Biochemist: The target is the phosphocarrier protein HPr from Anatilimnocola: MSETSAQRTVVVANTQGFHARPAHLFVKLAMSYKCKVQIRKGNQVIDGKSILDLLTLGAGNGTQLQLQATGADAEEAVEALAQLVEGGFGELNENGHEPAAN

The starting design is a 72-residue minibinder: SEEEARRDFFRSLIGDVPRKAEPADPDFLERTLGVLGAVEGRVPPELQPAFARVHRRAARLFRRKYREALAQ

This is the structural model for those sequences.
Amino acid sequence: MSETSAQRTVVVANTQGFHARPAHLFVKLAMSYKCKVQIRKGNQVIDGKSILDLLTLGAGNGTQLQLQATGADAEEAVEALAQLVEGGFGELNENGHEPAAN
Amino acid sequence: SEEEARRDFFRSLIGDVPRKAEPADPDFLERTLGVLGAVEGRVPPELQPAFARVHRRAARLFRRKYREALAQ
């Protein structure tokens, strides 16, 4: 059976990048999908479901990443993960406010 | 809960280190040690022995692989 694949280039939007809290949020979301999730930064490809890989990636503000997924839910996963990264992990504070505030 | 999230984070990290660090080059290992050092103050007490074990293992592995890299 053919595998579905999807990919999308994103830019890290939050000031602090992929450190403990954003990396944990990313892994938790990625783990909710069945597909294989990978992240490419230049020549580096890492496991998007590994907290250690994310924390060691060195993806600060402005870093360009390619999200890659393979599996039945790959398109949904890439879309959700891209929104998380580009939205600053749901609680962006680089400008001093919360985007989801009422 | 925040406690559950913190526990999950450290369980994931402790599990990843042996798997990812063993085949890694010295540069990845140096970054790994940086991560472990930065978070070690927040390790839940019940996970501290396991965290310390993988931290020491990563440090020994780094020193060995760094020496091997210099010999080439």

Where do they meet?

Structural biologist: Mostly on the target's helices. From the binder's first helix, Phe9, Ser12 and Leu13 gather around the target's Ile51, while Asp16 hydrogen-bonds to Ser50 and the backbone of Ile51 and Leu52. The binder's Asp8 and Lys20 form salt bridges with Lys28 and Asp53, respectively. Its second helix covers the target's Leu52, Leu55 and Thr56. Every structure and effect on binding here is computed, not measured.

Biochemist: What does R31Y do, in the second helix?

Structural biologist: Predicted affinity decreases sharply against the starting design, our incumbent. The binder's Arg31 lies against the target's Thr56 and hydrogen-bonds to its backbone. The mutant has no reliable pose, but a rigid tyrosine plausibly cannot reproduce that long, flexible reach.

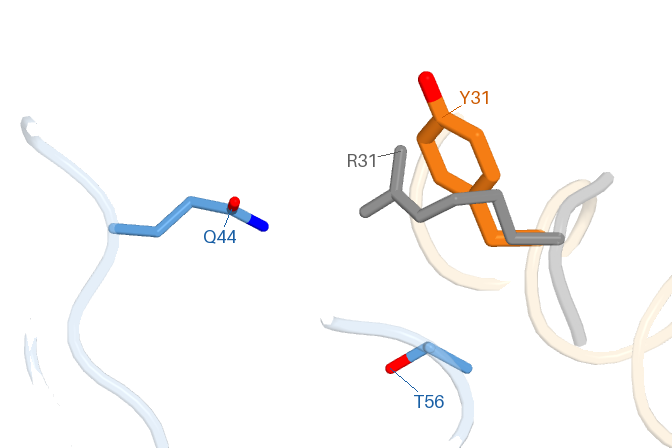
R31Y near the target's Gln44 and Thr56, with the old side chain gray, the new one orange and target residues blue. In every panel, a dashed line is a polar contact in that particular model; the description keeps to bonds found in a majority of the models.

Biochemist: And D8G/F9Y, in the first helix?

Structural biologist: That mutant is expected to be a far weaker binder, and cannot be placed with confidence. Glycine removes the salt bridge to the target's Lys28 and tends to loosen helices. Tyrosine adds a hydroxyl where Phe9 nestles among the target's Ala20, His24, Ile51 and Leu55. Either could be responsible.

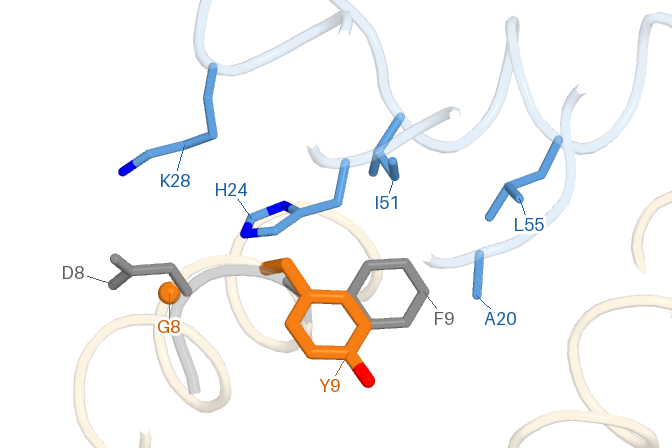
D8G/F9Y laid onto the incumbent's pose, with the target's Ala20, His24, Lys28, Ile51 and Leu55.

Biochemist: What about R42L, further along the second helix?

Structural biologist: Predicted affinity decreases. Arg42 only grazes the target's Ala20, and leucine makes no lasting contact, so the contacts offer little explanation.

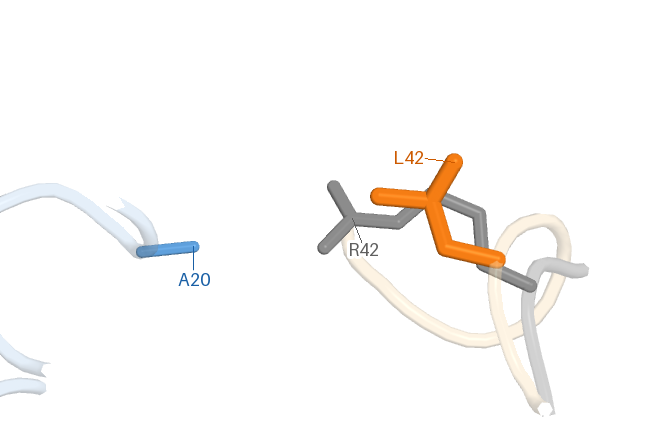
R42L beside the target's Ala20.

Biochemist: How does F28T/R31A fare?

Structural biologist: It is expected to bind much more weakly, with no dependable pose. Phe28 covers the target's Leu52 and Thr56, and Arg31 supplies the bond to Thr56's backbone. Shortening both probably uncovers that patch, though their shares cannot be separated.

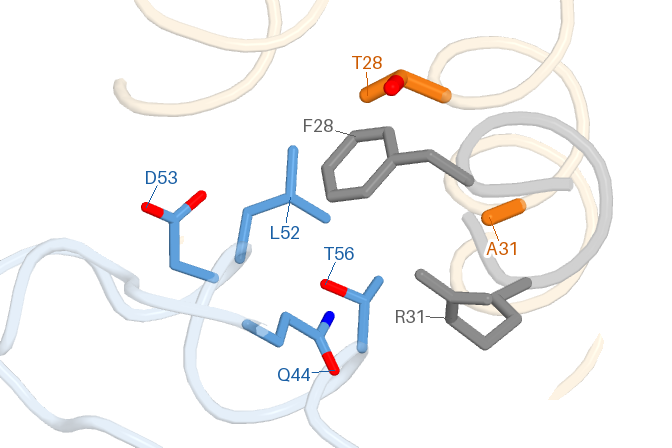
F28T/R31A with the target's Gln44, Leu52, Asp53 and Thr56.

Biochemist: And K20D, in the first helix?

Structural biologist: Predicted affinity decreases steeply. Lys20 rests on the target's Leu52 and pairs with Asp53. The mutant's pose is uncertain, but a short acid facing another acid would presumably replace attraction with repulsion.

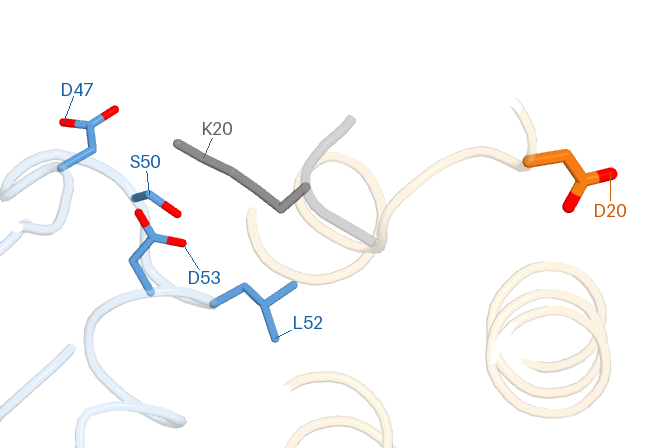
K20D laid onto the incumbent's pose, with the target's Asp47, Ser50, Leu52 and Asp53.

Biochemist: What happens with A5V/F9Y?

Structural biologist: We expect a far weaker binder. Valine only brushes the target's His24, as alanine does, and Tyr9 keeps the partners of Phe9. Burying a hydroxyl in this largely nonpolar spot may be costly, which would fit both Tyr9 mutants, but neither isolates that change.

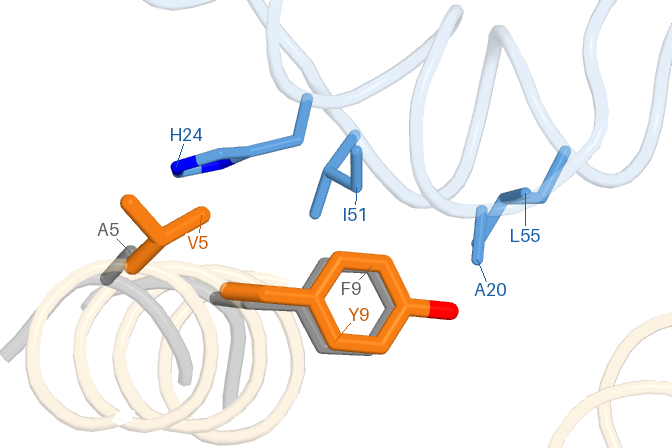
A5V/F9Y with the target's Ala20, His24, Ile51 and Leu55.

Biochemist: What about R11E/A38G, one change in each of those helices?

Structural biologist: Predicted affinity increases, and this mutant becomes the incumbent. Neither position holds a steady contact with the target before or after, and the binder's Phe28 loses its contact with Thr56. The contacts don't explain the gain, and neither change can claim it alone.

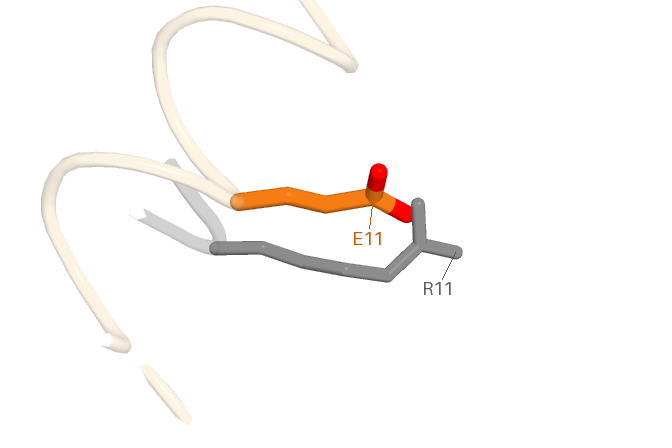
R11E, with no target residue close enough to draw.

Biochemist: And D8E on that background?

Structural biologist: Predicted affinity is about the same, so Asp8 stays. In this incumbent it merely skims the target's His24, whereas the longer glutamate forms a salt bridge with Lys28. Exposed ion pairs compete with water, which may be why this one adds no clear benefit.

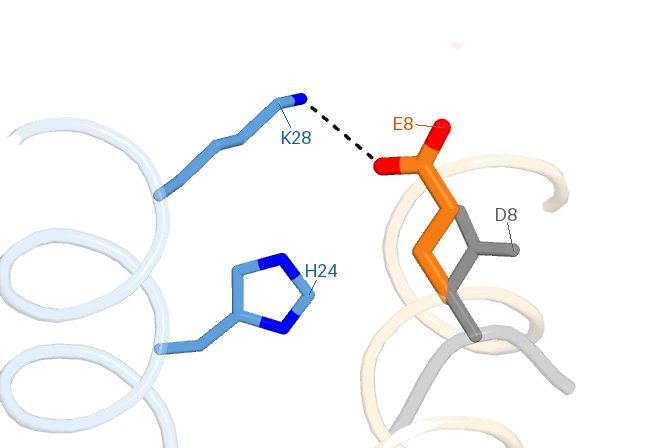
D8E with the target's His24 and Lys28.

Biochemist: How about K20H?

Structural biologist: A weaker binder is expected. Lys20 now bridges to the target's Asp47 as well as Asp53. Histidine touches Asp47 and Ser50 and hydrogen-bonds to Asp53, but the salt bridges vanish. Elsewhere the binder's Asp8 gains His24 and Phe28 regains Thr56, without making up the loss. Together with K20D, this suggests that the position needs a positive charge.

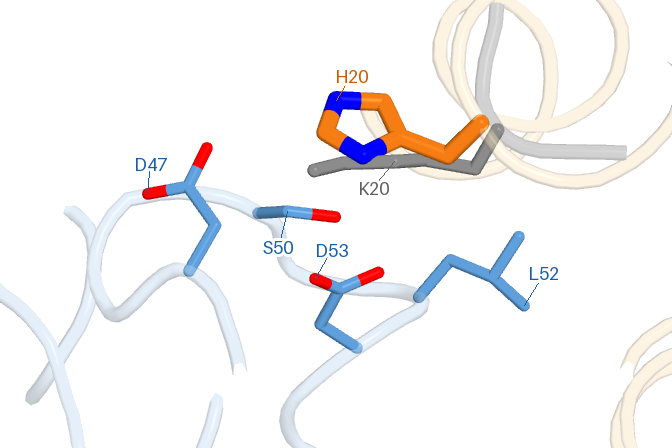
K20H with the target's Asp47, Ser50, Leu52 and Asp53.

Biochemist: What does E30R do, in the second helix?

Structural biologist: It leaves predicted affinity essentially unchanged and is not kept. Neither side chain engages the target steadily, which may be why the charge reversal is tolerated. The binder's Asp8 picks up a hydrogen bond to His24, to no evident advantage.

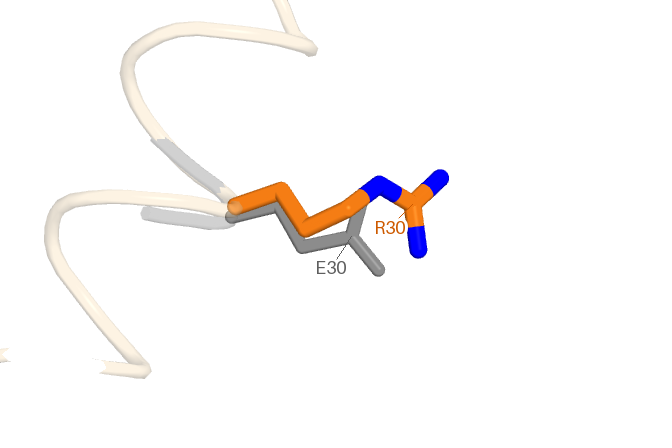
E30R, with no target residue within drawing range.

Biochemist: And F28V/T32V?

Structural biologist: Predicted affinity decreases greatly. Val32 touches the target's Leu52 just as threonine does, but Val28 loses the hold that Phe28 has on that leucine. The lost cover is the likelier cause, though the changes come together.

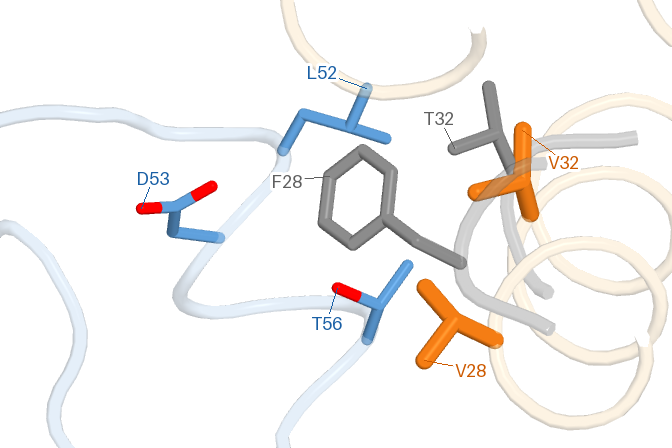
F28V/T32V with the target's Leu52, Asp53 and Thr56.

Biochemist: What about P18A, in the first helix?

Structural biologist: This is expected to be a stronger binder, and it takes over as incumbent. Neither residue has a lasting target contact. The binder's Asp8 gains a hydrogen bond to His24, while Asp16 stops packing against Ile51 and Lys20 loses its bridge to Asp47. Proline lacks the backbone NH used in helical hydrogen bonding, so alanine may steady the helix carrying these residues.

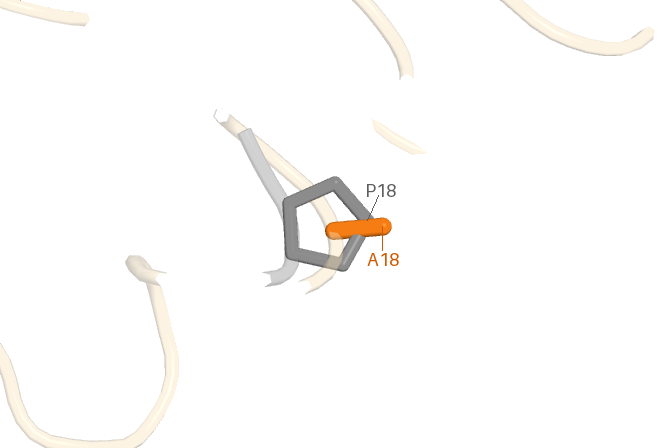
P18A, with no target residue near enough to show.

Biochemist: And S12L, in the same helix?

Structural biologist: Predicted affinity increases, making this the new incumbent. Serine touches only the target's Ile51, whereas leucine spans Ile51 and Met31, probably burying nonpolar surface that the small polar residue leaves open. The binder's Asp8 also settles against Lys28, and Val35 against Thr56.

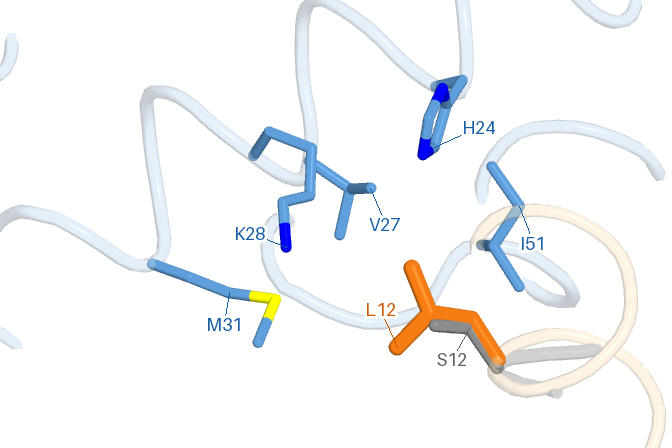
S12L with the target's His24, Val27, Lys28, Met31 and Ile51.

Biochemist: How does F28M compare?

Structural biologist: Predicted affinity holds roughly level, so Phe28 remains. Methionine keeps the contact with the target's Leu52 and adds Thr56, while the binder's Arg31 loses its backbone hydrogen bond there. A long nonpolar chain apparently serves as well as a ring.

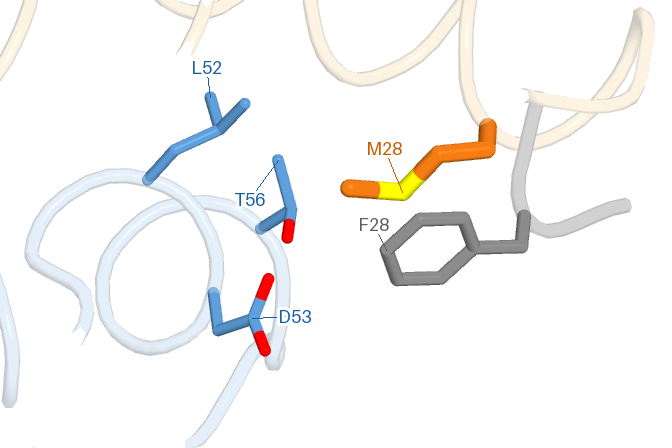
F28M with the target's Leu52, Asp53 and Thr56.

Biochemist: And R42Y?

Structural biologist: There is no real shift in predicted affinity, and the incumbent stands. Neither residue contacts the target steadily, though the binder's Val35 slips off Thr56. The contacts don't say why tyrosine is tolerated here when leucine, on an earlier background, is not.

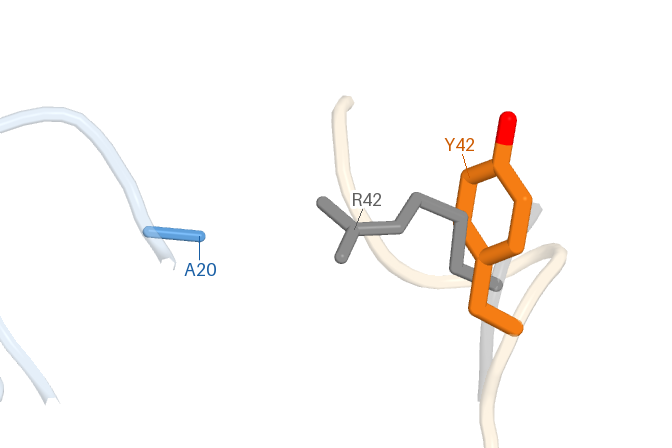
R42Y beside the target's Ala20.

Biochemist: What happens with L12V?

Structural biologist: It is expected to be a weaker binder. Valine keeps the target's Ile51 but falls short of Met31, and the binder's Val35 loses Thr56. Being nonpolar seems insufficient at this position without length.

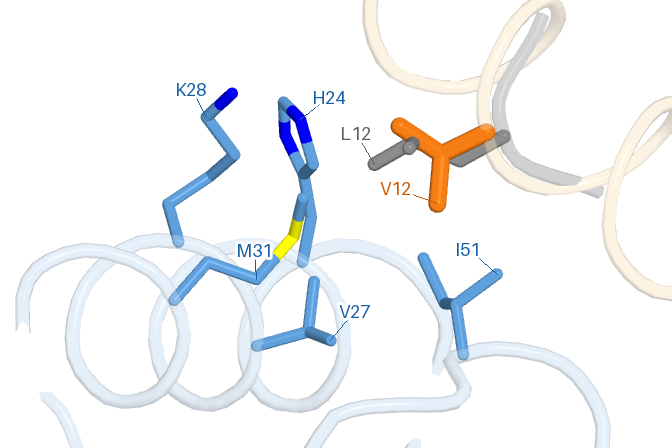
L12V with the target's His24, Val27, Lys28, Met31 and Ile51.

Biochemist: And L12M/P26A?

Structural biologist: Predicted affinity stays about level, so neither change is adopted. Met12 keeps the target's Ile51 and trades Met31 for Val27, while position 26, in the second helix, has no steady contact either way. The binder's Asp16 regains packing with Ile51, and Asp8 loses it with Lys28. Covering this nonpolar patch may matter more than touching Met31 specifically.

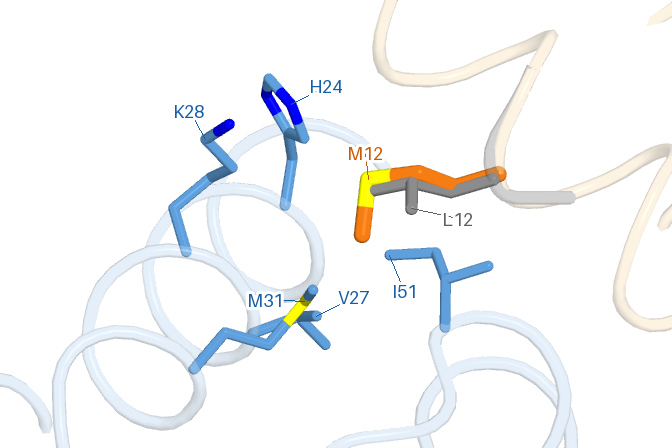
L12M with the target's His24, Val27, Lys28, Met31 and Ile51.

Biochemist: What about D8E/L12R?

Structural biologist: Predicted affinity decreases. Glu8 keeps the salt bridge to the target's Lys28, but loses its packing there and the hydrogen bond to His24. Arg12 reaches Val27 and Ile51, as methionine does, yet brings a charge to a greasy patch near Lys28. Since D8E alone is neutral on an earlier background, arginine is the likelier culprit.

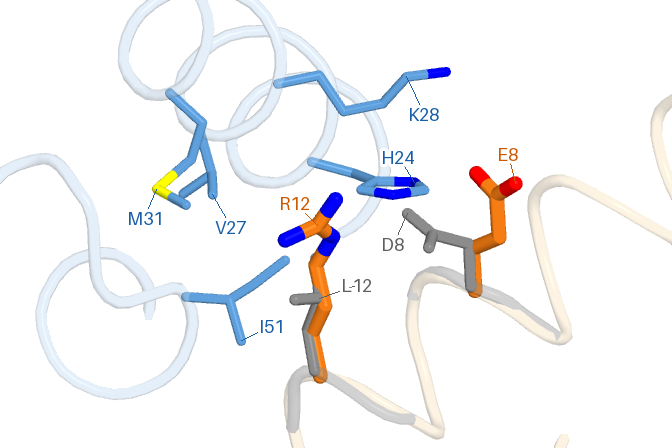
D8E/L12R with the target's His24, Val27, Lys28, Met31 and Ile51.

Biochemist: And Y66R, in the third helix?

Structural biologist: Predicted affinity is much the same, and Tyr66 is retained. Neither side chain has a steady target contact, consistent with a position outside the interface.

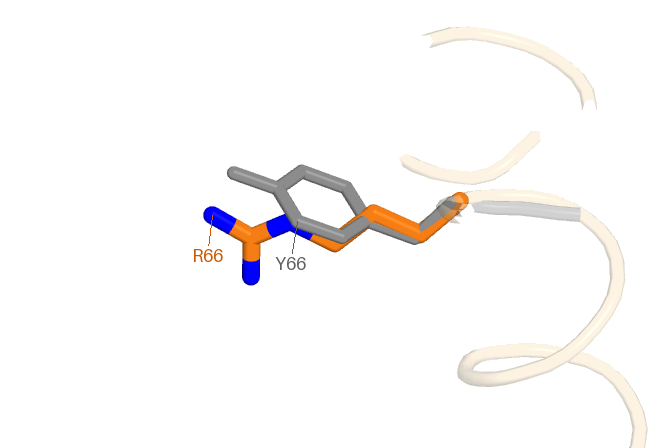
Y66R, with no target residue close enough to appear.

Biochemist: Which design comes out best overall?

Structural biologist: The one carrying R11E/S12L/P18A/A38G, which has a confidently modelled interface and is expected to be a far stronger binder than the start: SEEEARRDFFELLIGDVARKAEPADPDFLERTLGVLGGVEGRVPPELQPAFARVHRRAARLFRRKYREALAQ

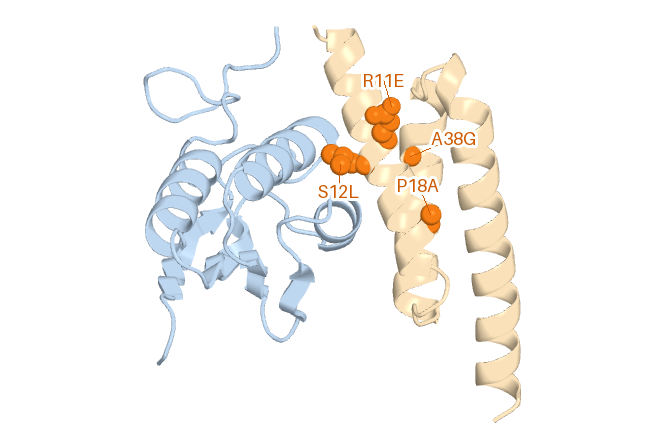
The final complex, with the target pale blue, the binder pale orange and side chains that differ from the start as orange spheres.

Biochemist: So what does this target want from a binder?

Structural biologist: The predictions favor nonpolar cover over its Ile51, Leu52 and Leu55. On the binder, that means phenylalanine at 9 and a long nonpolar residue, leucine or perhaps methionine, at 12. Phenylalanine or methionine at 28 covers Leu52, alongside Leu13, Val17 and Thr32, and Val35 covers Leu55 and Thr56.

Around this core they favor the binder's Lys20 opposite Asp53, Arg31 reaching Thr56's backbone, and an acid at 8 near Lys28. Asp16 holds the target's Ser50 and neighboring backbone, though it is never varied. Away from the contacts, they prefer alanine to proline at 18, and Glu11 with Gly38 as a pair.

They argue against losing the positive charge at 20, short side chains at 12, tyrosine at 31 and leucine at 42. On the weaker evidence of paired changes, they also disfavor tyrosine at 9, arginine at 12 and small residues at 28.